Substitutions in an antibody Fv modelled against BamE

The starting design was an antibody Fv set against the outer membrane protein assembly factor BamE from Ignavibacteria. It lay along a charged helix of the target and reached onto neighboring loops and strands. All structures were computed, and each statement about binding is a prediction drawn from the modelled interface, not a measurement.

Target sequence: MKVFFIAVLFLSVSLSAQNKITKQEYDSQYDSLLKAKETLLSQKEELKKEINLLEDKKEELEQKLQDCLPSFFIKKYGREIGNRIAAGRVWTGMTEEMLLDSYGKPDKVNRNKEKWGTFAQYYYGKIIFFFRDGKLIEWEEKK

Starting design: VH: QVQLQQSGPELVRPGVSVKISCKGSGYFFNRHDIHWVKQSHAESLEWIGVINPGNVNRNYNQKFKDKATMTVDISSSTAYLELARLTSEDSAIYYCAREYSTPGRLAYWGQGTLVTVSS VL: DIVMTQTPKFLLVSAGDKVTITCKASQSIDDELTWYQQKPGQSPKLLIYYANLQKAGVPDRFTGSGYGTDFTFTISTVQAEDLAVYFCQQDYGDTLTFGGGTKVEIK

Structure prediction before any mutation:
Amino acid sequence: MKVFFIAVLFLSVSLSAQNKITKQEYDSQYDSLLKAKETLLSQKEELKKEINLLEDKKEELEQKLQDCLPSFFIKKYGREIGNRIAAGRVWTGMTEEMLLDSYGKPDKVNRNKEKWGTFAQYYYGKIIFFFRDGKLIEWEEKK
Amino acid sequence: QVQLQQSGPELVRPGVSVKISCKGSGYFFNRHDIHWVKQSHAESLEWIGVINPGNVNRNYNQKFKDKATMTVDISSSTAYLELARLTSEDSAIYYCAREYSTPGRLAYWGQGTLVTVSS
Amino acid sequence: DIVMTQTPKFLLVSAGDKVTITCKASQSIDDELTWYQQKPGQSPKLLIYYANLQKAGVPDRFTGSGYGTDFTFTISTVQAEDLAVYFCQQDYGDTLTFGGGTKVEIK
Repeated sequence: MKVFFIAVLFLSVSLSAQNKITKQEYDSQYDSLLKAKETLLSQKEELKKEINLLEDKKEELEQKLQDCLPSFFIKKYGREIGNRIAAGRVWTGMTEEMLLDSYGKPDKVNRNKEKWGTFAQYYYGKIIFFFRDGKLIEWEEKK
Repeated sequence: QVQLQQSGPELVRPGVSVKISCKGSGYFFNRHDIHWVKQSHAESLEWIGVINPGNVNRNYNQKFKDKATMTVDISSSTAYLELARLTSEDSAIYYCAREYSTPGRLAYWGQGTLVTVSS
Repeated sequence: DIVMTQTPKFLLVSAGDKVTITCKASQSIDDELTWYQQKPGQSPKLLIYYANLQKAGVPDRFTGSGYGTDFTFTISTVQAEDLAVYFCQQDYGDTLTFGGGTKVEIK
């Protein structure tokens, strides 16, 4: 009987101690999560500032590039063609290099050689540019 | 230096179509999306859609999908908005706009094109 | 579509007053909110993007704040030249949507 009462009392004290440790662990984990949340929010705000600075720099650099490109292309191709390329335009008879200067890197280029000519198709999303012997002959929108 | 020049005002009768132009200059036209925005009155702006002149991909506001057609002429740096089967509800100022450095921020605007549909 | 509810619709203020305009989104748009100014007879002009960042050249008196669904645009000391309609706009969804606008008039 006395040994049984001591075992029950010891078990009761053990459970109480376990609950206190669990509460202390809960409060500690809660504080740690609050600090982590504050840190993550601070990091988010710093990244947002960096993105905005980079976006403003990108716009600034693009404007500087737009100011210089007409002169560069005029020197390379002459005034008429240079100005068309600097505006991002296309026209029948332009070369493949001129298209790359105006439109940039294509998604895909197909080439084939036939007895009657060399053909190429330049793909830019829904636009296909058709070349024959290195000269643009037409373009069309895919359906 | 970036400029968007729109076509002049249109006065039309109900049931016809109209085609508005927007000519871009001072930048690579094919490297920036063109948005179209409707202003029915001073406090009503509605986004019609966006077209990418570099690949001709389009995204329309569902409200305007059967009303508006966006196209581009990449030989002349010009975007077009065609409005079909006009009614008095289509009377508005229509703007073209170009994005800032990233999507969704309309930093450069045309002067607007007034469309008036008389009954 | 994400509905942008802008209040108030109309403000009549004196030069030097503080102007506060509120925009509420029908769902969270994080910080993807832009504020525009449209003066009479002019096209809209971008002032604030990402809810609180001023575009280069915009006067310091124009500020924005907010995250999620509730956004605020403030003119700290309004000037006569600030007479305009102000719009919020979200670009979080696939469809861009605008607030109903706030007309600010100066006495």

Numbering is sequential along each chain. H: and L: mark the binder's heavy and light chains, and residues without a prefix belong to the target. The light chain met the helix around Lys48 and Asn52, while CDR-H3 faced the acidic stretch of Glu55, Asp56 and Glu59. CDR-H1 lay against Ala87 and Gly88, CDR-H2 reached Lys126 and Glu141, and the framework residue H:Ile74 rested among Val90, Tyr103, Phe129 and Trp139.

The first trial, L:N52D in CDR-L2, left computed binding about level, and the starting sequence remained the working design. The hydrogen bond from L:Asn52 to Lys48 became a salt bridge, but the new carboxylate also sat near Glu45. Attraction and repulsion may have cancelled.

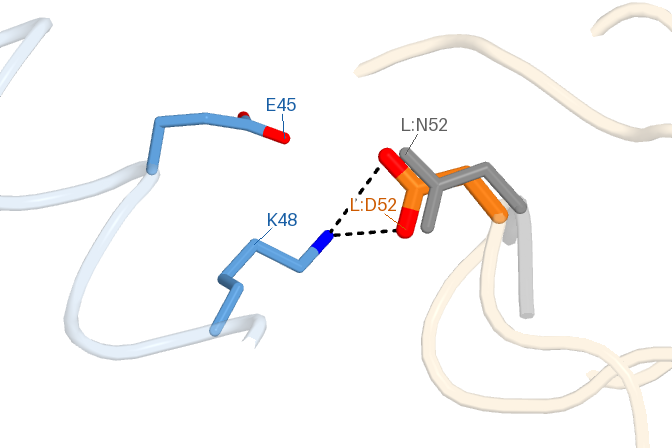
L:N52D with Glu45 and Lys48, showing the old side chain in gray, the new one in orange and target residues in blue. Dashes in these pictures mark polar contacts in a single prediction; the text goes by what most predictions agree on, which may be fewer bonds.

H:Y100R in CDR-H3 was predicted to be harmless, though no improvement, and was not kept. The tyrosine had hydrogen-bonded to Asp56 and packed against Glu59. Arginine formed a salt bridge with Asp56 but gave up that packing, apparently an even exchange.

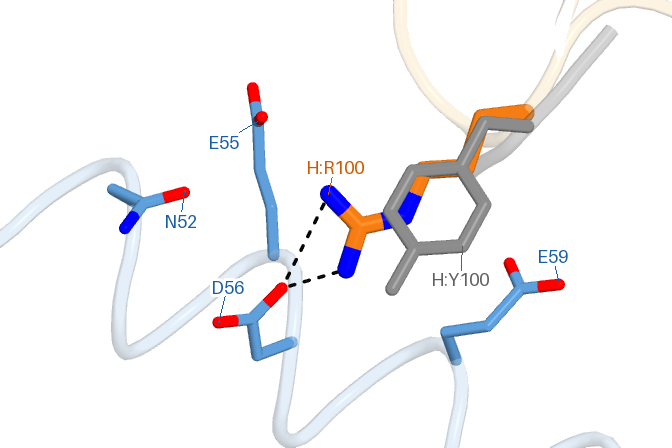
H:Y100R with Asn52, Glu55, Asp56 and Glu59.

With the framework substitution L:Y49V, computed binding went up, and the variant became the working design. Valine only grazed Asn52, whereas tyrosine had packed against it and bonded to Asp56. However, L:Tyr50 now packed against Glu55, L:Lys55 bonded to Asn52, and the H:Ser101 backbone bonded to Glu59. Removing the ring may have let these residues settle against the helix.

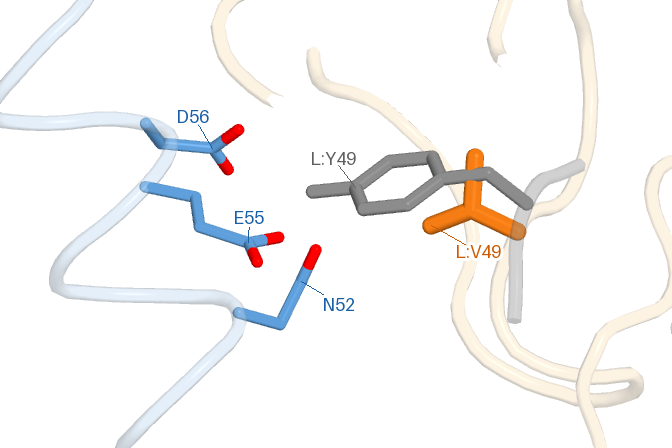
L:Y49V with Asn52, Glu55 and Asp56.

The CDR-H1 pair H:F28W and H:R31Y was predicted to be harmful and was dropped. H:Phe28 had been lying against Leu69, Ala86, Gly88 and Ser102, while tryptophan lay along the helix at Leu65, Gln66 and Leu69. H:31 made only slight contact with either side chain. The backbone bond from H:Phe29 to Ala87 and the hold of H:Asn30 on Gly88 were lost, suggesting a displaced loop, although neither substitution could be singled out.

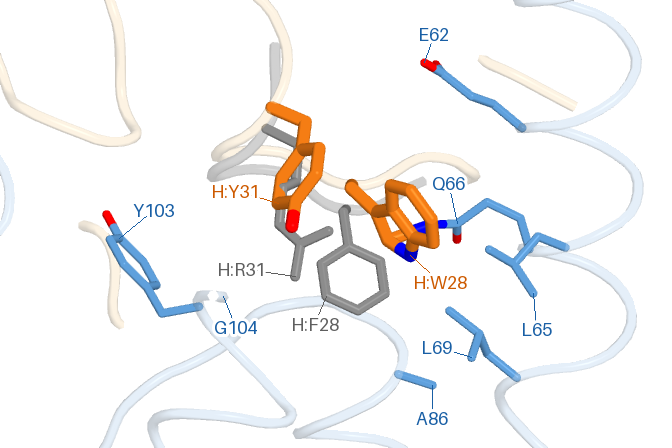
H:F28W and H:R31Y with Glu62, Leu65, Gln66, Leu69, Ala86, Tyr103 and Gly104.

Computed binding went down with H:N55Y in CDR-H2, which was discarded. Tyrosine kept the backbone bond to Lys126 and added packing on Tyr124 and Gly125. Yet H:Pro53 lost its bond to Tyr103, and H:Ile74 lost its backbone bond to Val90 and its contact with Trp139. The added packing seemed to cost more nearby than it supplied.

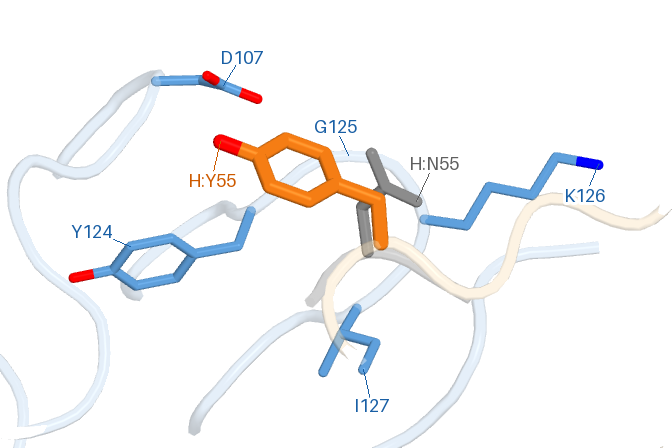
H:N55Y with Asp107, Tyr124, Gly125, Lys126 and Ile127.

H:P53R, in the same loop, sent computed binding sharply down and was rejected. The proline backbone had bonded to Tyr103, whereas arginine merely brushed Tyr103, Tyr124 and Ile127. H:Phe29 and H:Asn30 also lost their bonds to Ala87 and Ser102. The compact, rigid proline probably helped seat both loops.

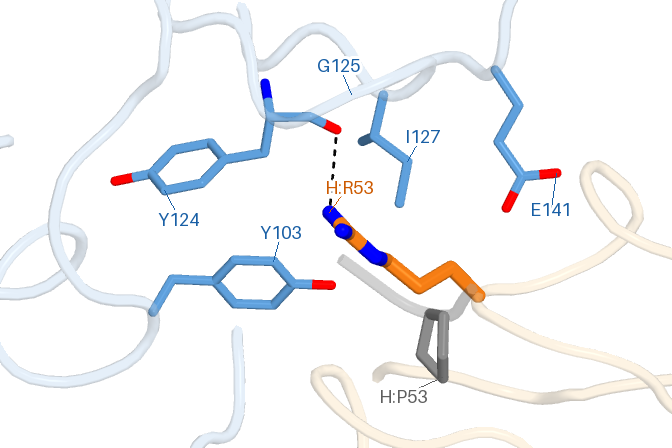
H:P53R with Tyr103, Tyr124, Gly125, Ile127 and Glu141.

The next trial combined H:N30Q in CDR-H1 with H:R58M in CDR-H2; it was predicted to be harmful and was set aside. The longer glutamine kept the bond to the Ser102 backbone but missed the one to Gly88, and neutral methionine could not replace the salt bridge to Glu141. Bonds to Ala87, Val90 and Arg89 also disappeared. Either substitution could have been responsible.

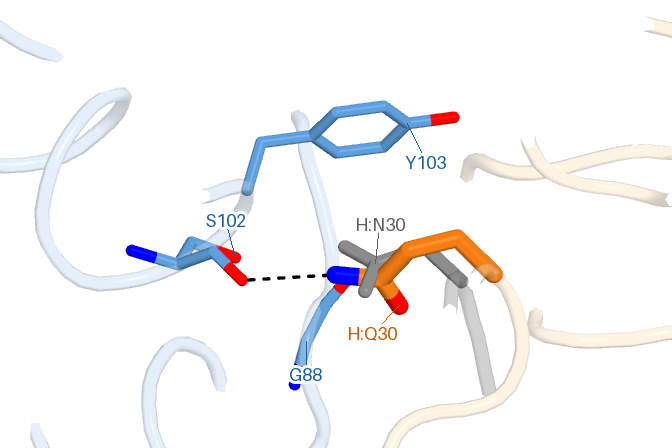
H:N30Q with Gly88, Ser102 and Tyr103.

H:Y108E in CDR-H3 lowered computed binding and was not retained. Tyrosine had both bonded to and packed against Glu59. Glutamate made no lasting contact, plausibly because the acidic helix repelled it, and H:Ser101 lost its backbone bonds to Lys58 and Glu59.

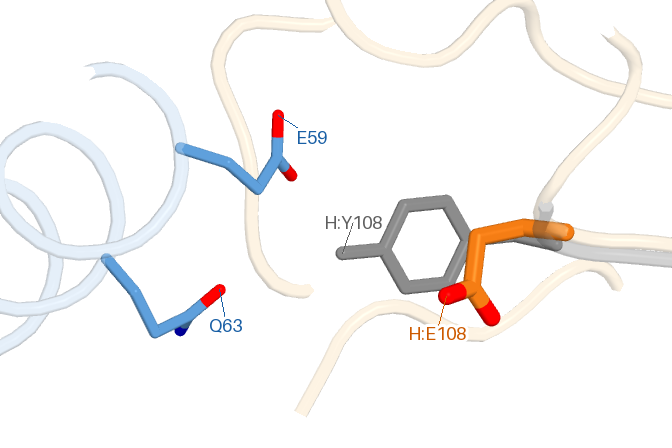
H:Y108E with Glu59 and Gln63.

H:G54A in CDR-H2 was predicted to be harmful, so glycine stayed. Both residues only skimmed Tyr103, Tyr124 and Ile127. Although H:Asn55 gained packing on Gly125, the backbone bonds to Ala87 and Val90 were lost. The loop may need the small size or backbone freedom of glycine.

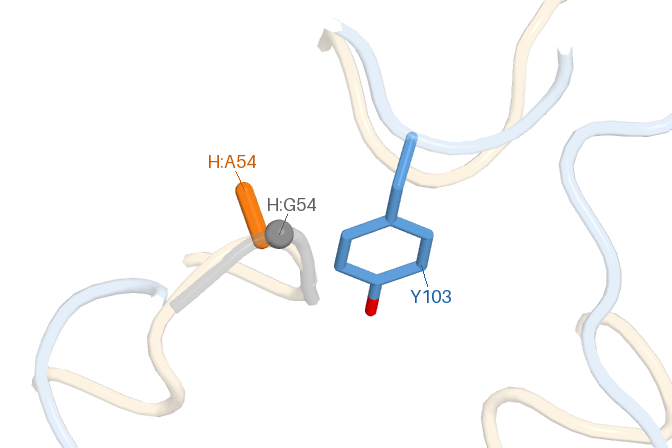
H:G54A with Tyr103.

Computed binding went up with H:F28S in CDR-H1, which joined the working design. Serine gave up the ring's packing on Leu69, Ala86, Gly88 and Ser102 and made only light contacts. The contacts did not explain the gain, though relief of crowding was one possibility.

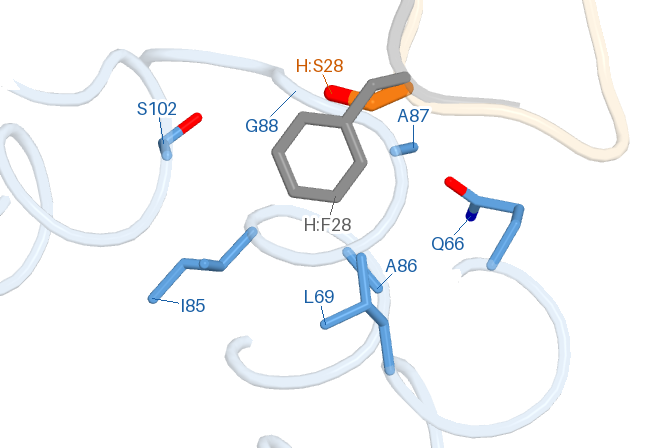
H:F28S with Gln66, Leu69, Ile85, Ala86, Ala87, Gly88 and Ser102.

L:V49I at the framework site was predicted to be harmful, and valine was retained. Isoleucine brushed Glu55 as well as Asn52, while H:Tyr100 lost packing on Asp56. Since tyrosine had also fared worse than valine, the site seemed to have little spare room.

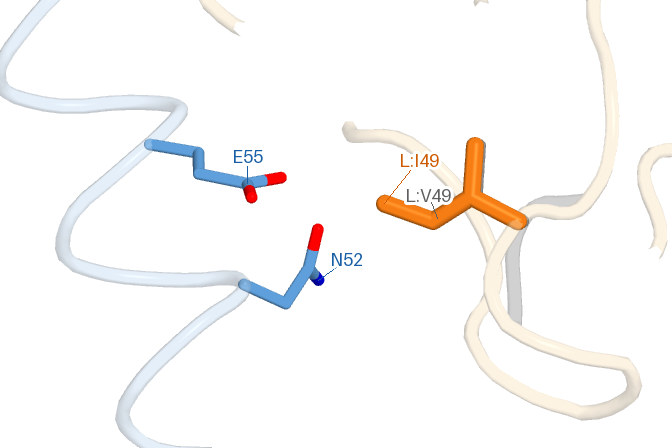
L:V49I with Asn52 and Glu55.

When H:N30H and H:Y100R were made together, computed binding went far down, and neither was kept. Arginine bonded to Asn52 and formed salt bridges with Glu55, Asp56 and Glu59. Histidine still packed on Tyr103 but lost the bonds to the Gly88 and Ser102 backbones, and bonds to Ala87, Val90 and Arg89 went too. H:Y100R alone had been neutral in an earlier background, so histidine was the likelier cause.

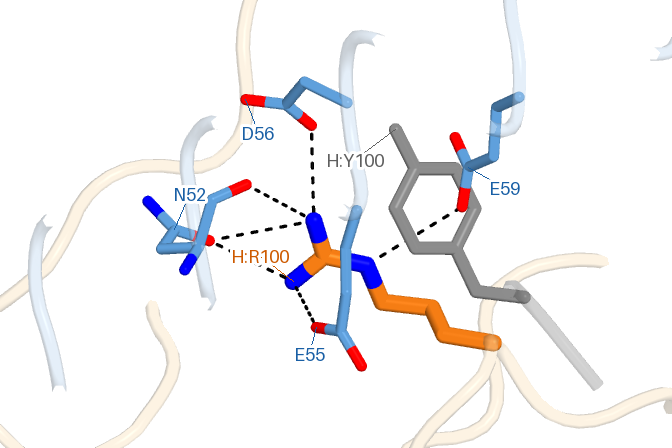
H:Y100R with Asn52, Glu55, Asp56 and Glu59.

Pairing H:H32Y in CDR-H1 with H:V56L in CDR-H2 was predicted to be helpful, and both were carried forward. H:His32 had only marginal contact with Glu62 in the working design, whereas the longer tyrosine hydrogen-bonded to it. Leucine packed against Ile127 and Glu141 as valine had, perhaps more snugly. Their separate contributions remained unknown.

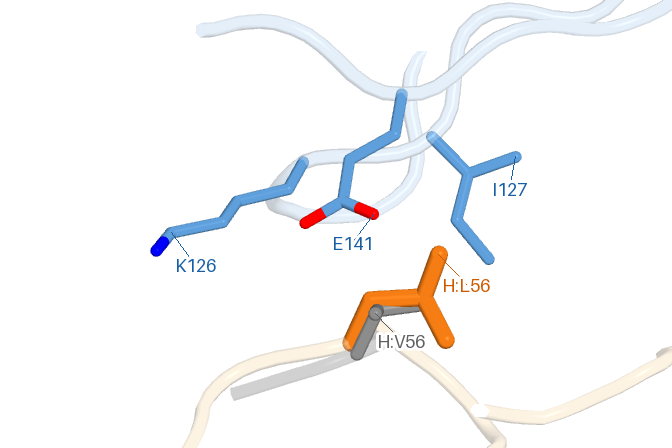
H:V56L with Lys126, Ile127 and Glu141.

H:S28F together with H:S101G brought computed binding down, and both serines stayed. Phenylalanine exchanged a backbone bond to Gln66 for packing on Gln66, Leu69 and Ser102. In CDR-H3, glycine lost the bond to the Glu55 backbone and the packing on Lys58 and Glu59, while H:Thr102 and L:Tyr50 stopped packing on Glu55. The result fitted the earlier preference for serine at H:28, but a looser hold on the helix could also explain it.

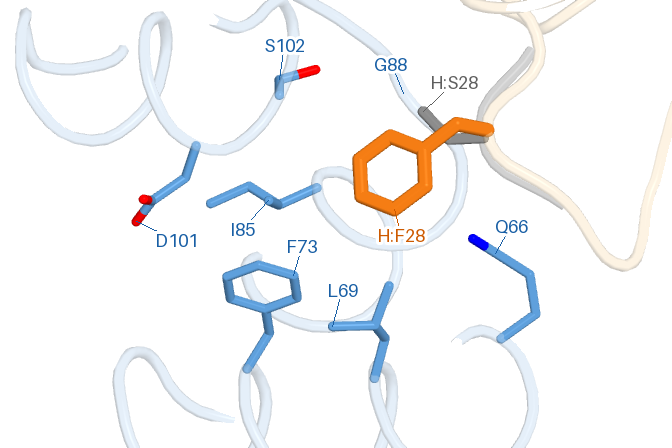
H:S28F with Gln66, Leu69, Phe73, Ile85, Gly88, Asp101 and Ser102.

H:G54E in CDR-H2 was predicted to be harmful and was left out. Glutamate packed against Tyr103, which glycine had hardly reached, and H:Ser28 gained bonds to Gln66 and Ala86. However, H:Asn30 lost its bond to Gly88, and L:Tyr50 its packing on Ile51. As with alanine, adding a side chain here appeared to disturb CDR-H1.

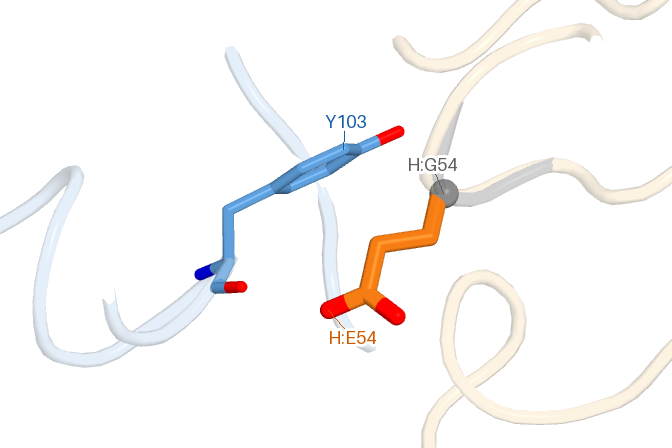
H:G54E with Tyr103.

Computed binding held steady with H:R98P at the base of CDR-H3, and the working design was unchanged. Proline gave up the salt bridge to Glu59, and H:Tyr100 and H:Ser101 lost bonds to the helix. New bonds from H:Ser28 to Gln66 and Ala86, with H:Tyr32 packing on Glu62, may have compensated.

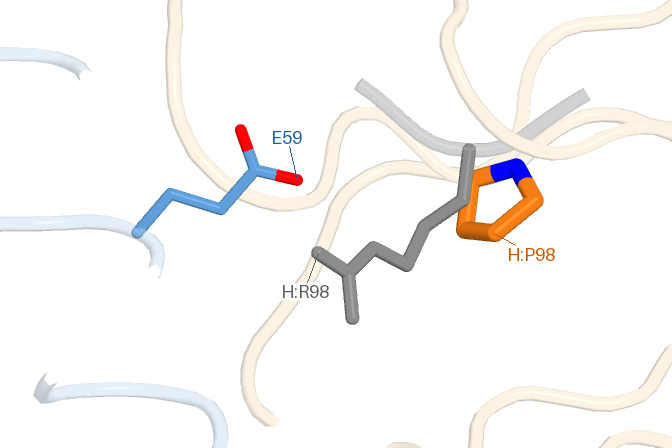
H:R98P with Glu59.

H:G26P in CDR-H1 was predicted to be harmless but offered no gain, and was not adopted. Glycine had only grazed Gln63 and Gln66, and proline made no persistent contact. H:Tyr108 lost packing on Glu59 at little apparent cost, and H:26 itself seemed peripheral.

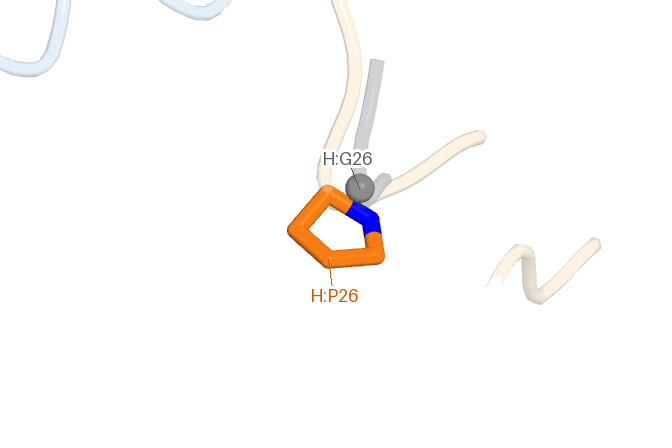
H:G26P, with no target residue near enough to be drawn.

The best design overall carried L:Y49V, H:F28S, H:H32Y and H:V56L. Its computed binding was far above that of the start, and its interface was modelled with confidence.

Final design: VH: QVQLQQSGPELVRPGVSVKISCKGSGYSFNRYDIHWVKQSHAESLEWIGVINPGNLNRNYNQKFKDKATMTVDISSSTAYLELARLTSEDSAIYYCAREYSTPGRLAYWGQGTLVTVSS VL: DIVMTQTPKFLLVSAGDKVTITCKASQSIDDELTWYQQKPGQSPKLLIVYANLQKAGVPDRFTGSGYGTDFTFTISTVQAEDLAVYFCQQDYGDTLTFGGGTKVEIK

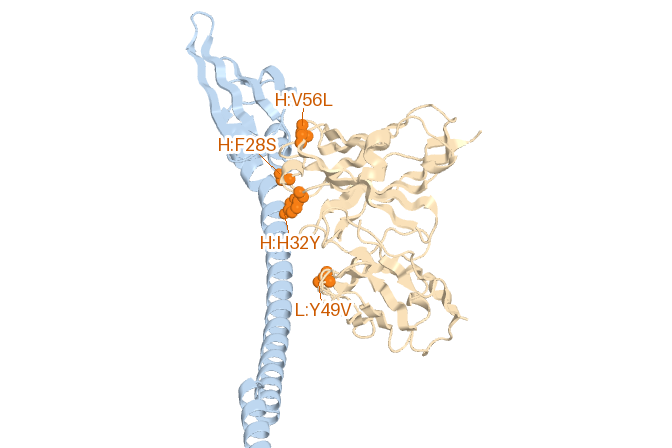
The whole final complex, with the target in pale blue, the binder in pale orange and side chains that differ from the start as orange spheres.

The predictions favored a binder that held both the helix and the adjoining loops and strands. Along the acidic stretch, they favored hydrogen-bond donors that also pack: H:Tyr108, H:Ser101 and H:Tyr100, with arginine tolerated at H:100. Acidic L:Asp31 complemented Lys48. On the loops and strands, the favored arrangement had the short amide of H:Asn30 bonding to Gly88 and Ser102, the H:Phe29 backbone paired with Ala87, H:Arg58 facing Glu141, and hydrophobic H:Ile74 against Val90 and its aromatic neighbors. H:Tyr32 at Glu62 and H:Leu56 at Ile127 were favored as a pair.

Small side chains were preferred at L:49 (valine) and H:28 (serine), and CDR-H2 fared best with H:Pro53, H:Gly54 and H:Asn55 intact. The predictions argued against added bulk at these positions, an acid facing Glu59, and new contacts obtained at the expense of the backbone bonds to Ala87, Gly88 and Val90.